Nanobody mutations against a Streptomyces acyl carrier protein

A serine at the start of a helix, the one to which acyl carrier proteins attach their phosphopantetheine arm, was the most distinctive residue of the site on this Streptomyces acyl carrier protein. Around it lay a largely nonpolar surface of helices and loops. The binder was a 125-residue nanobody. All structures were predicted, and every binding outcome was computed from their interfaces rather than measured.

Target sequence: MPSSAAVIERDLLQFLETVARESVRGPDDDLFAGGYLNSLGALELVAFLEGQYGIAVEVEDLDLDNFRSVTRIVDFVLAKRSAREQGGAPGAAAAAPGGGGR

Starting nanobody, numbered sequentially along the chain: EVQLVESGGGLVQPGGSLRLSCAASGFTFSDDDDSWVRQAPGKGLEWIGRIDDDGDTDYNPSLKSLVTISRDNSKNTLYLQMNSLRAEDTATYYCAKEVVFYDDSGRQYSFMLYWGQGTTVTVSS

Backbone model:
């Protein structure tokens, strides 16, 4: 069953507490500058997100702004799940039979 | 424009060796670390190791006996030497450039910001 934003946030806070051995203070706190994650921790986080939520994180997604805070990670997961379920974004074009060739 | 291009991948038999290259353009290697990372089919990203600008290396302990990272600064090229390859070493291999940032108090943090397209290694008889 798909996890809600609140469940994703709870899971993330739990993961980060394990990795950083301290609690993140706020959902908008900078996880990297604040010392909660480093570059290797970011790879562990990506693996966690892929396994827990069934999303695929592409190399093109590896942008610091996507992972900078709990809020941004929640938004990233939700966006990746939404795009995956919709199979991309050809909704209006896909209504035209055969004409939506890419 | 920062660009990283991996090469040297291909088919190799079990027990074989292979050297991968990562050519950089649009920057010179400087204060930042450079890493090799791999992704086996259907698996997550696995960090292999890194090399700093002084040539000091740090490796994933599970891979340390199988790999050596080096760099030729005159060619702006990073290398991954792999030995005694096994089927489980089949993966796409990426080089990545860590970018170092500092906060106002001078605390250092980093992120693997620049990645190559990857080169595929298949270990099969």
């Amino acid at each position: 069953m798909p996890s809600s934003a609140a469940v994703i946030e709870r899971d993330l806070l739990q993961f980060l507490e394990t990795v950083a051995r301290e609690s993140v203070r706020g959902p908008d706190d900078d996880l990297f500058a604040g010392g909660y994650l480093n570059s290797l921790g970011a790879l562990e986080l990506v693996a966690f997100l892929e396994g827990q939520y069934g999303i695929a994180v592409e190399v093109e997604d590896l942008d610091l702004d996507n992972f900078r805070s709990v809020t941004r990670i929640v938004d990233f997961v939700l966006a990746k799940r939404s795009a995956r379920e919709q199979g991309g974004a050809p909704g209006a074009a896909a209504a035209a039979p055969g004409g939506g060739g890419r | 424009e920062v660009q990283l291009v991996e090469s040297g991948g291909g088919l190799v038999q079990p027990g074989g060796s292979l050297r991968l290259s990562c050519a950089a353009s649009g920057f010179t290697f400087s204060d930042d670390d450079d890493s090799w990372v791999r992704q086996a089919p259907g698996k997550g990203l696995e960090w292999i190791g890194r090399i700093d600008d002084d040539g000091d290396t740090d490796y994933n302990p599970s891979l340390k006996s199988l790999v050596t990272i080096s760099r030729d600064n005159s060619k702006n090229t990073l290398y991954l030497q792999m030995n005694s390859l096994r089927a489980e070493d089949t993966a796409t291999y990426y080089c990545a450039k860590e970018v170092v940032f500092y906060d106002d108090s001078g605390r250092q943090y980093s992120f693997m910001l620049y990645w190559g397209q990857g080169t595929t290694v298949t270990v099969s008889s």

The starting design used its framework and its third binding loop, CDR3. In the framework, W47 rested on target L40 and L43, Y94 on target V59, and W115 on target L43, V59 and L62. In CDR3, E98 hydrogen-bonded to the target serine, S39, while M112 covered that serine and target L43. Binder F101, Y109 and F111 shared a patch formed by target F32, A33, L62, D63 and L64. This design was the first lead.

Mutant 1. D31N + Y109W, in CDR1 and CDR3 respectively, was predicted to bind far worse than the starting design. Binder D31 had made no steady contact, whereas Y109 had lain against target F32 and A33. The larger indole may have fitted poorly there, but the mutant could not be placed reliably on the target, and neither mutation could be blamed alone.

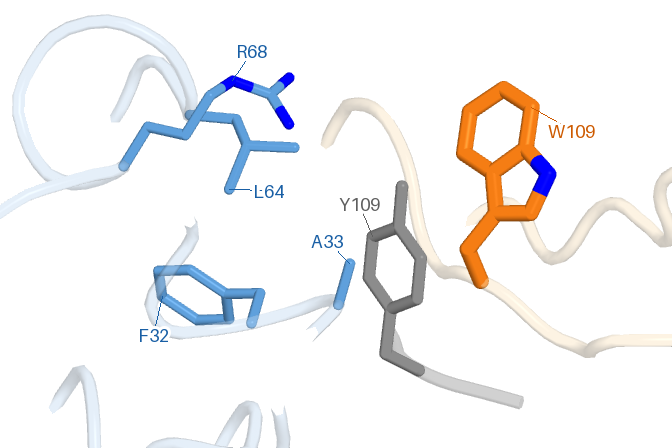
Y109W laid onto the earlier pose, with the old side chain in gray, the new one in orange, and target F32, A33, L64 and R68 in blue. Each close-up shows one of several predicted models, with close polar atoms joined by dashes; the description keeps to bonds found in a majority of the models.

Mutant 2. F101L + F111E, both in CDR3, was predicted to be severely damaging. Binder F101 had touched target L64, and F111 had sat among target F32, L62, D63 and L64. No trustworthy pose emerged. Burying a carboxylate in a nonpolar pocket beside an aspartate was the likelier problem, although losing the ring at binder position 101 may also have mattered.

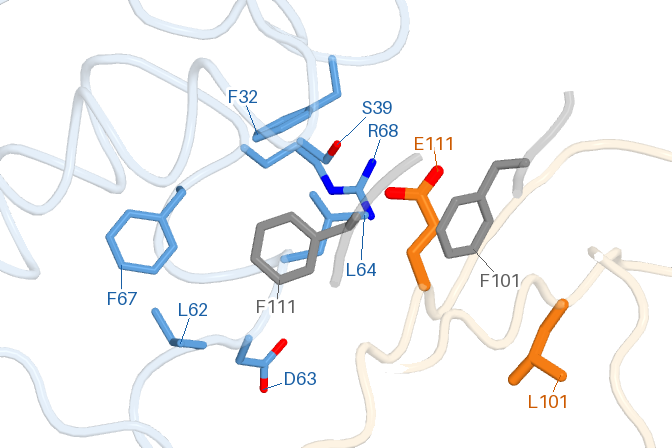
F101L + F111E laid onto the earlier pose, near target F32, L62, D63, L64 and F67.

Mutant 3. D58E, in CDR2, was predicted to be tolerated, performing about as well as the current lead, and was not kept. Neither acidic side chain engaged the target steadily, consistent with an extra methylene making little difference. Elsewhere, binder D103 gained contact with target A33, without evident benefit.

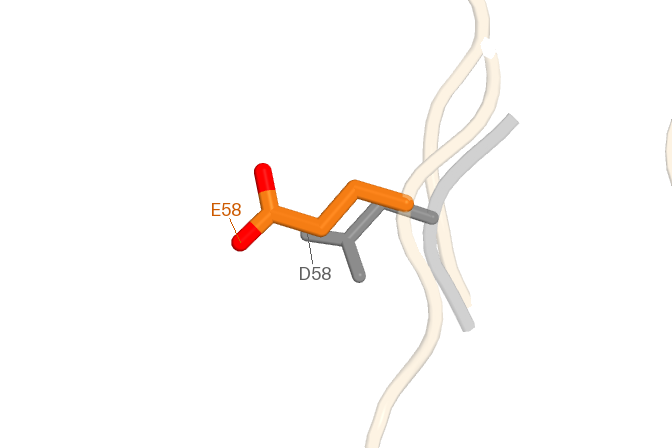
D58E, with no target residue near enough to be drawn.

Mutant 4. F111W, in CDR3, outperformed the starting design in silico and became the current lead. The tryptophan retained contact with target F32, L62, D63 and L64, reached target A42 and F67, and hydrogen-bonded to the backbone of target L62. Fuller occupation of the pocket, together with the donor that an indole offers, plausibly explained the gain. Nearby, binder V37, L45 and D103 picked up contacts, while binder F101 left target L64 and binder W115 left target L43.

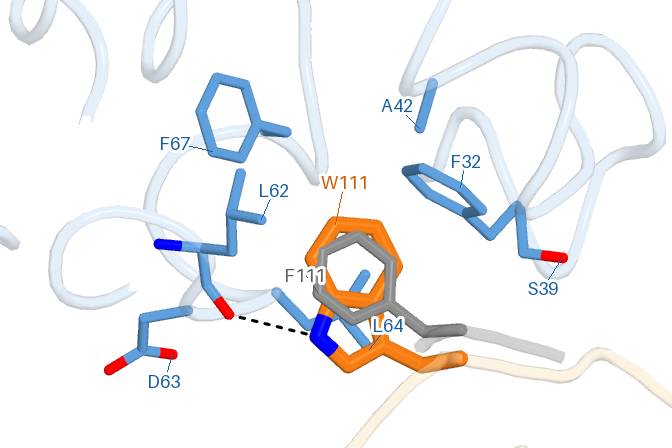
F111W among target F32, A42, L62, D63, L64 and F67.

Mutant 5. Y109W was predicted to bind worse than the current lead. Both rings covered target F32, A33 and L64, but only tyrosine hydrogen-bonded to target R68. Binder D103 and R107 also lost touch with target A33, and binder V37 with target L43. The added bulk reached no new partner and appeared to disturb the surrounding packing.

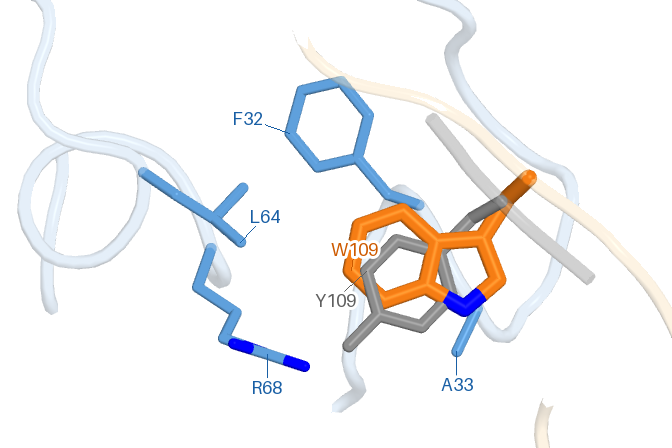
Y109W beside target F32, A33, L64 and R68.

Mutant 6. R50Y + R107K + Y109F, spanning CDR2 and CDR3, underperformed in silico. Binder position 50 had no steady contact in either form. Binder K107 only grazed target A33, against which the arginine had rested. Binder F109 preserved the ring contacts with target F32, A33 and L64 but lacked the hydroxyl to bond with target R68. Either loss could have contributed.

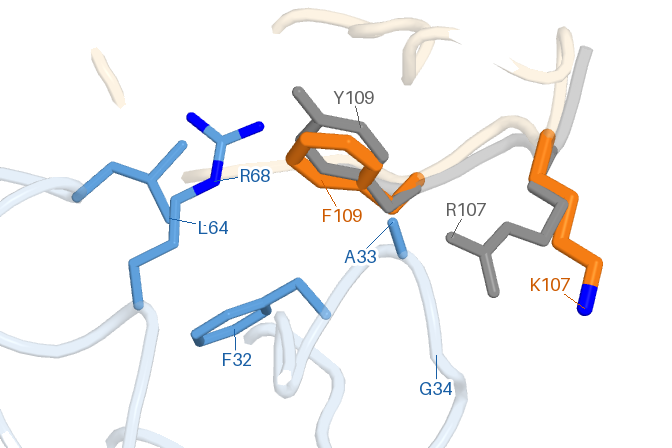
R107K + Y109F near target F32, A33, G34, L64 and R68.

Mutant 7. Y109G + M112F, both in CDR3, was predicted to be advantageous, and the pair joined F111W in the current lead. Glycine gave up the tyrosine's packing and its bond to target R68, forming instead a main-chain hydrogen bond with the backbone of target F32. Binder F101 now reached target A33 and L64, suggesting that it had taken over the vacated surface, although binder D103 and R107 stopped packing against target A33. Binder F112 covered target S39 and L43, as methionine had, but with a flatter, more rigid side chain. The gain could not be assigned to one mutation.

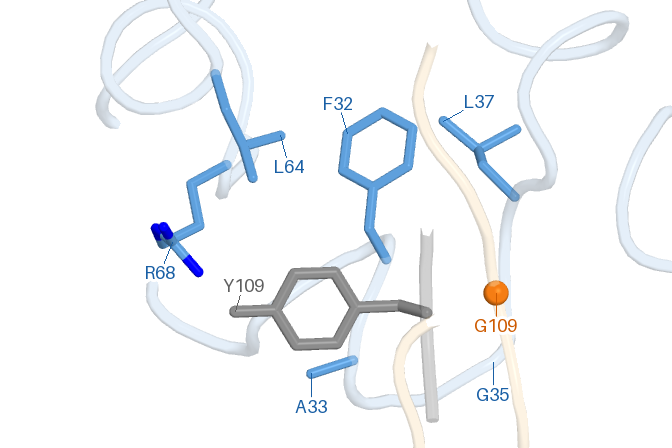
Y109G beside target F32, A33, G35, L37, L64 and R68.

Mutant 8. D58E + V100I + W111F was predicted to bind better, and all three mutations were carried forward. Binder positions 58, in CDR2, and 100, in CDR3, had no stable contact before or after. The restored F111 met target F32, A42, L62, L64 and F67, as tryptophan had, and also target D63. In this version of the loop, the smaller ring apparently sufficed to fill the pocket. Binder L113 gained contact with target L64, while binder S110 lost contact with target N38. These modest changes did not reveal which mutation helped.

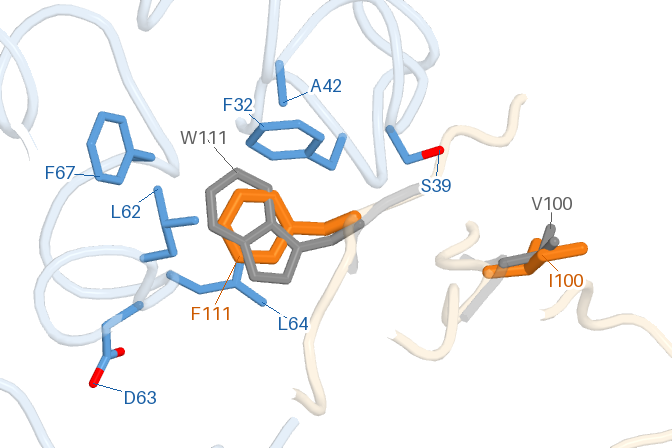
V100I + W111F with target F32, A42, L62, D63, L64 and F67.

Mutant 9. G109W + L113D, both in CDR3, underperformed the current lead in silico by a wide margin. Binder W109 lay against target G35 and N38, without the backbone bond to target F32. Binder D113 lost the leucine's contact with target L64, a poor partner for a charged group. The contact of binder F101 with target A33 also disappeared, as did the backbone bond from binder D103 to that residue. Both mutations were plausible causes.

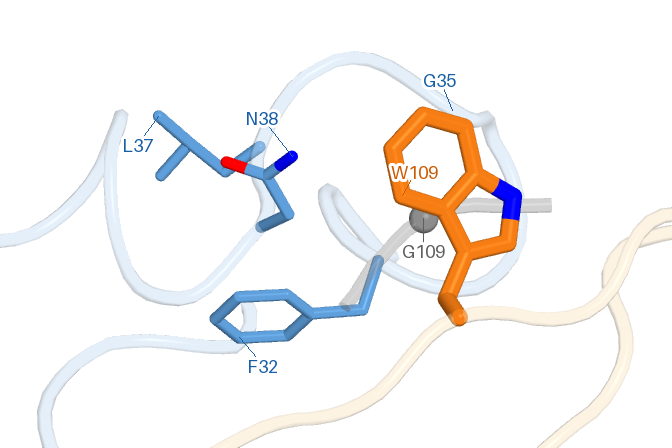
G109W near target F32, G35, L37 and N38.

Mutant 10. Q108R + G109W, adjacent in CDR3, was predicted to be strongly damaging. Binder Q108 had only brushed target F32, A33 and G35, and arginine found no lasting partner. The pose shifted, with binder W109 covering target F32, A33, L64 and R68 while binder F101 lost the first three of these. The indole seemed to compete with F101 for the same surface.

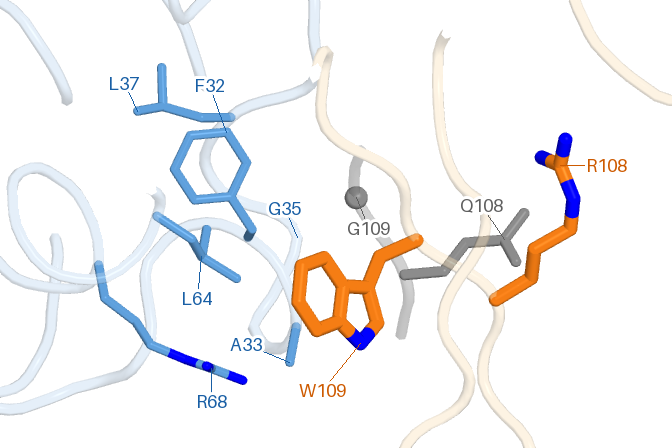
Q108R + G109W with target F32, A33, G35, L64 and R68.

Mutant 11. D103N + Q108R + G109W, all in CDR3, was predicted to bind worse than the current lead. Binder N103 leaned on target A33 and hydrogen-bonded to its backbone, where the aspartate had made a bond between main chains. Binder R108 again made no steady contact, and W109 took over target F32 and A33 from binder F101. The backbone bond to target F32 and a salt bridge from binder R107 to target E22 were lost, probably outweighing any new packing.

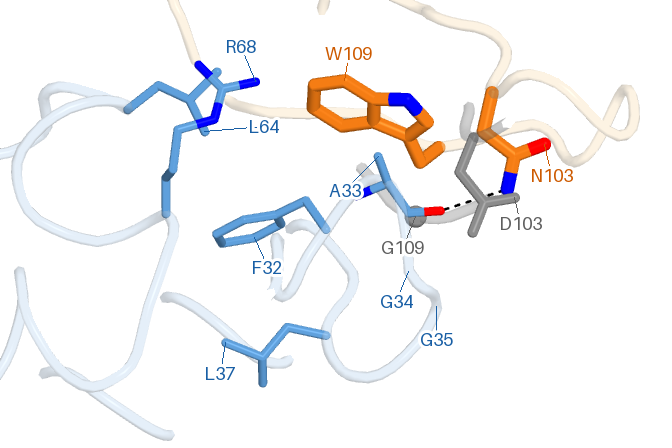
D103N + G109W beside target F32, A33, G34 and L64.

Mutant 12. In silico, D103N + G109W underperformed the current lead. Binder N103 again held target A33, but the pose shifted and binder F101 yielded target F32, A33 and L64 to the tryptophan. The outcome resembled that of mutant 11, suggesting that Q108R had mattered little there.

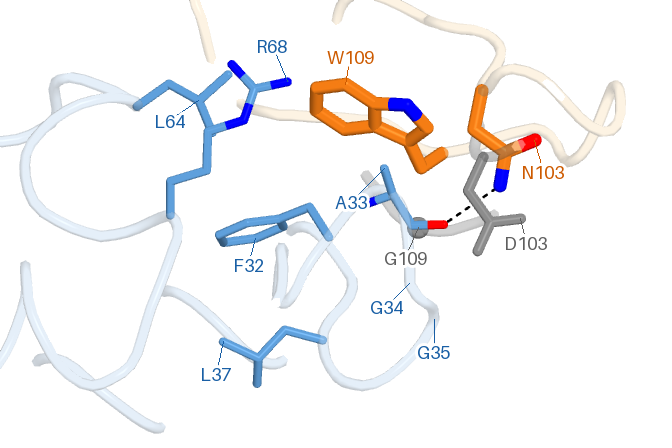
D103N + G109W with target F32, A33, G35, L37 and L64.

Mutant 13. G109W alone was predicted to bind far worse. The indole covered target F32, A33 and L64, but at the cost of glycine's backbone bond and of the contacts binder F101 had made with those same residues. A large side chain therefore appeared to displace a better arrangement. Comparison with mutant 12 also indicated that D103N softened the damage, perhaps through its grip on target A33.

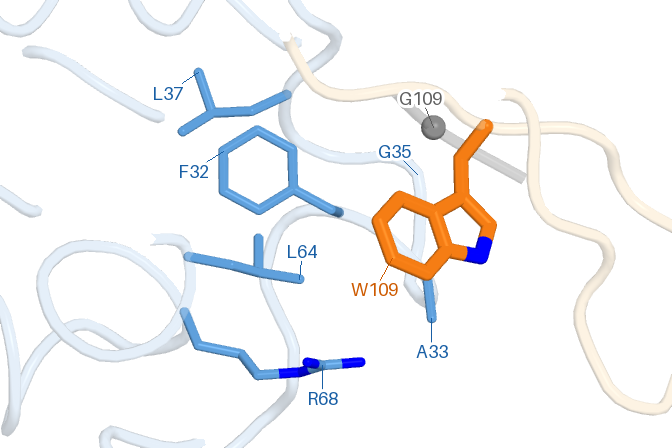
G109W beside target F32, A33, G35, L37, L64 and R68.

Mutant 14. F101Y + G109W was predicted to be highly damaging. In a shifted pose, binder Y101 kept only target L64, while binder W109 covered target F32, A33 and L64. Binder D103 lost its backbone bond and R107 its salt bridge. New contacts from binder V37, L45 and R50 did not compensate, and the added hydroxyl evidently failed to relieve the competition between rings.

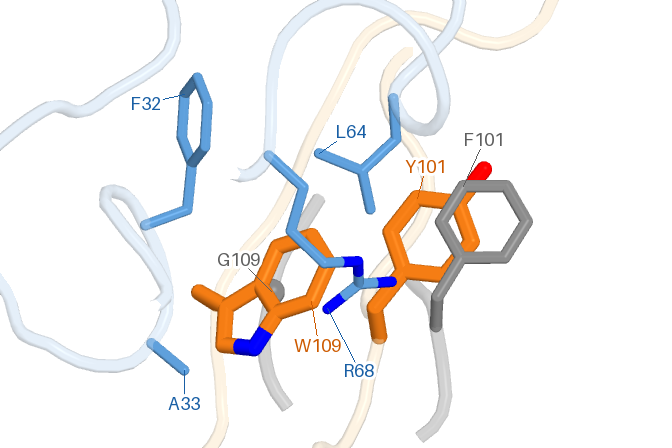
F101Y + G109W, with the old binder laid onto the new pose, near target F32, A33, L64 and R68.

Mutant 15. D31N + G109W underperformed heavily in silico. Binder position 31, in CDR1, made no stable contact with or without its charge. The pose moved, and binder W109 again replaced F101 on target F32, A33 and L64. The tryptophan alone seemed sufficient to explain the result.

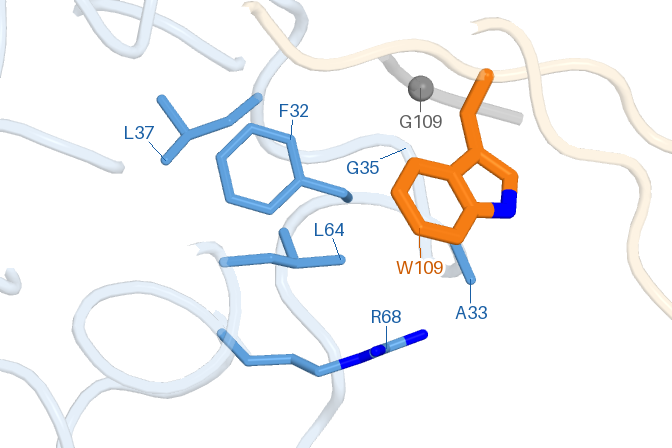
G109W with target F32, A33, L64 and R68.

Mutant 16. D103N + G109Y was predicted to be damaging. Binder N103 touched target A33 and bonded to its backbone. In a shifted pose, the tyrosine took target F32 and A33 from binder F101, and both glycine's backbone bond and the salt bridge to target E22 disappeared. A ring smaller than indole apparently caused similar crowding.

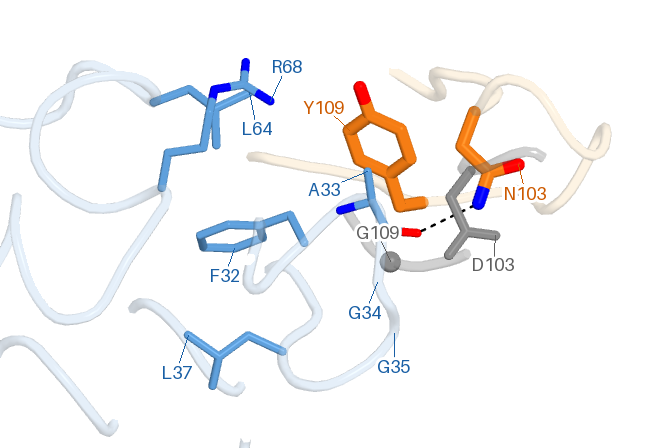
D103N + G109Y near target F32, A33, G34, L64 and R68.

Mutant 17. E58D + G109Y, restoring two starting residues, was predicted to bind far worse than the current lead. Binder position 58 still lacked a steady contact. Binder Y109 recovered its hydrogen bond to target R68 but displaced binder F101 from target F32 and A33, and the backbone bonds at binder positions 103 and 109 were lost. The recovered bond was presumably a poor exchange for these.

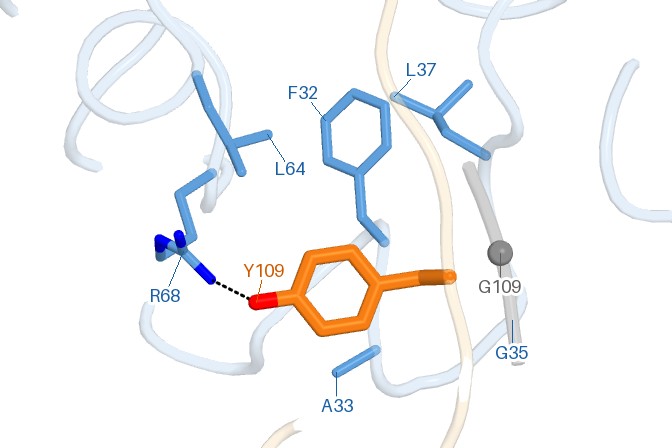
G109Y beside target F32, A33, L64 and R68.

Mutant 8 was the best design overall, differing from the start by D58E + V100I + Y109G + M112F. It was predicted to bind far better than the starting nanobody, with moderate confidence in the modelled interface.

Final sequence: EVQLVESGGGLVQPGGSLRLSCAASGFTFSDDDDSWVRQAPGKGLEWIGRIDDDGDTEYNPSLKSLVTISRDNSKNTLYLQMNSLRAEDTATYYCAKEVIFYDDSGRQGSFFLYWGQGTTVTVSS

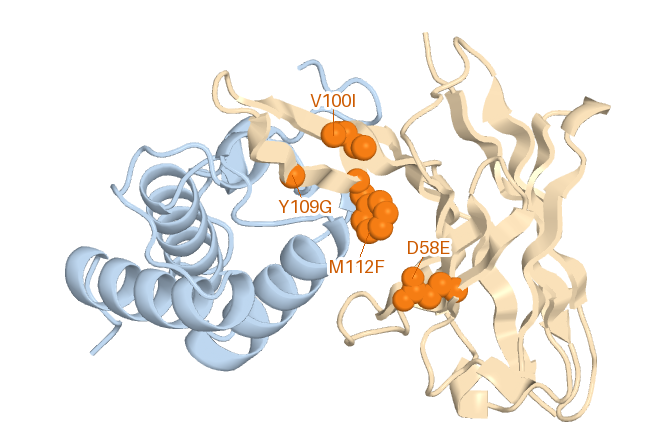
The final complex, with the target in pale blue, the binder in pale orange, and side chains that differ from the start as orange spheres.

The predictions favored a nonpolar core built around an aromatic residue at binder position 111, seated among target F32, A42, L62, L64 and F67. Tryptophan improved the starting loop, while phenylalanine served in the final one. Around it, binder F101 covered target F32, A33 and L64, binder F112 covered target S39, L40 and L43, and binder L113 met target L64. The binder's framework residues L45, W47, Y94 and W115 extended this packing across target L40, L43, V59 and L62.

At the rim, the favored design paired its CDR3 main chain with the target's: binder D103 with target A33, binder G109 with target F32, and binder S110 with target L37 and S39. Binder E98 added a hydrogen bond to target S39, and binder R107 a salt bridge to target E22. Once this arrangement had formed, the predictions favored keeping glycine at binder position 109 and avoiding tryptophan or tyrosine, which appeared to crowd out binder F101. They also argued against acidic residues at binder positions 111 and 113, although those were tested only alongside other mutations.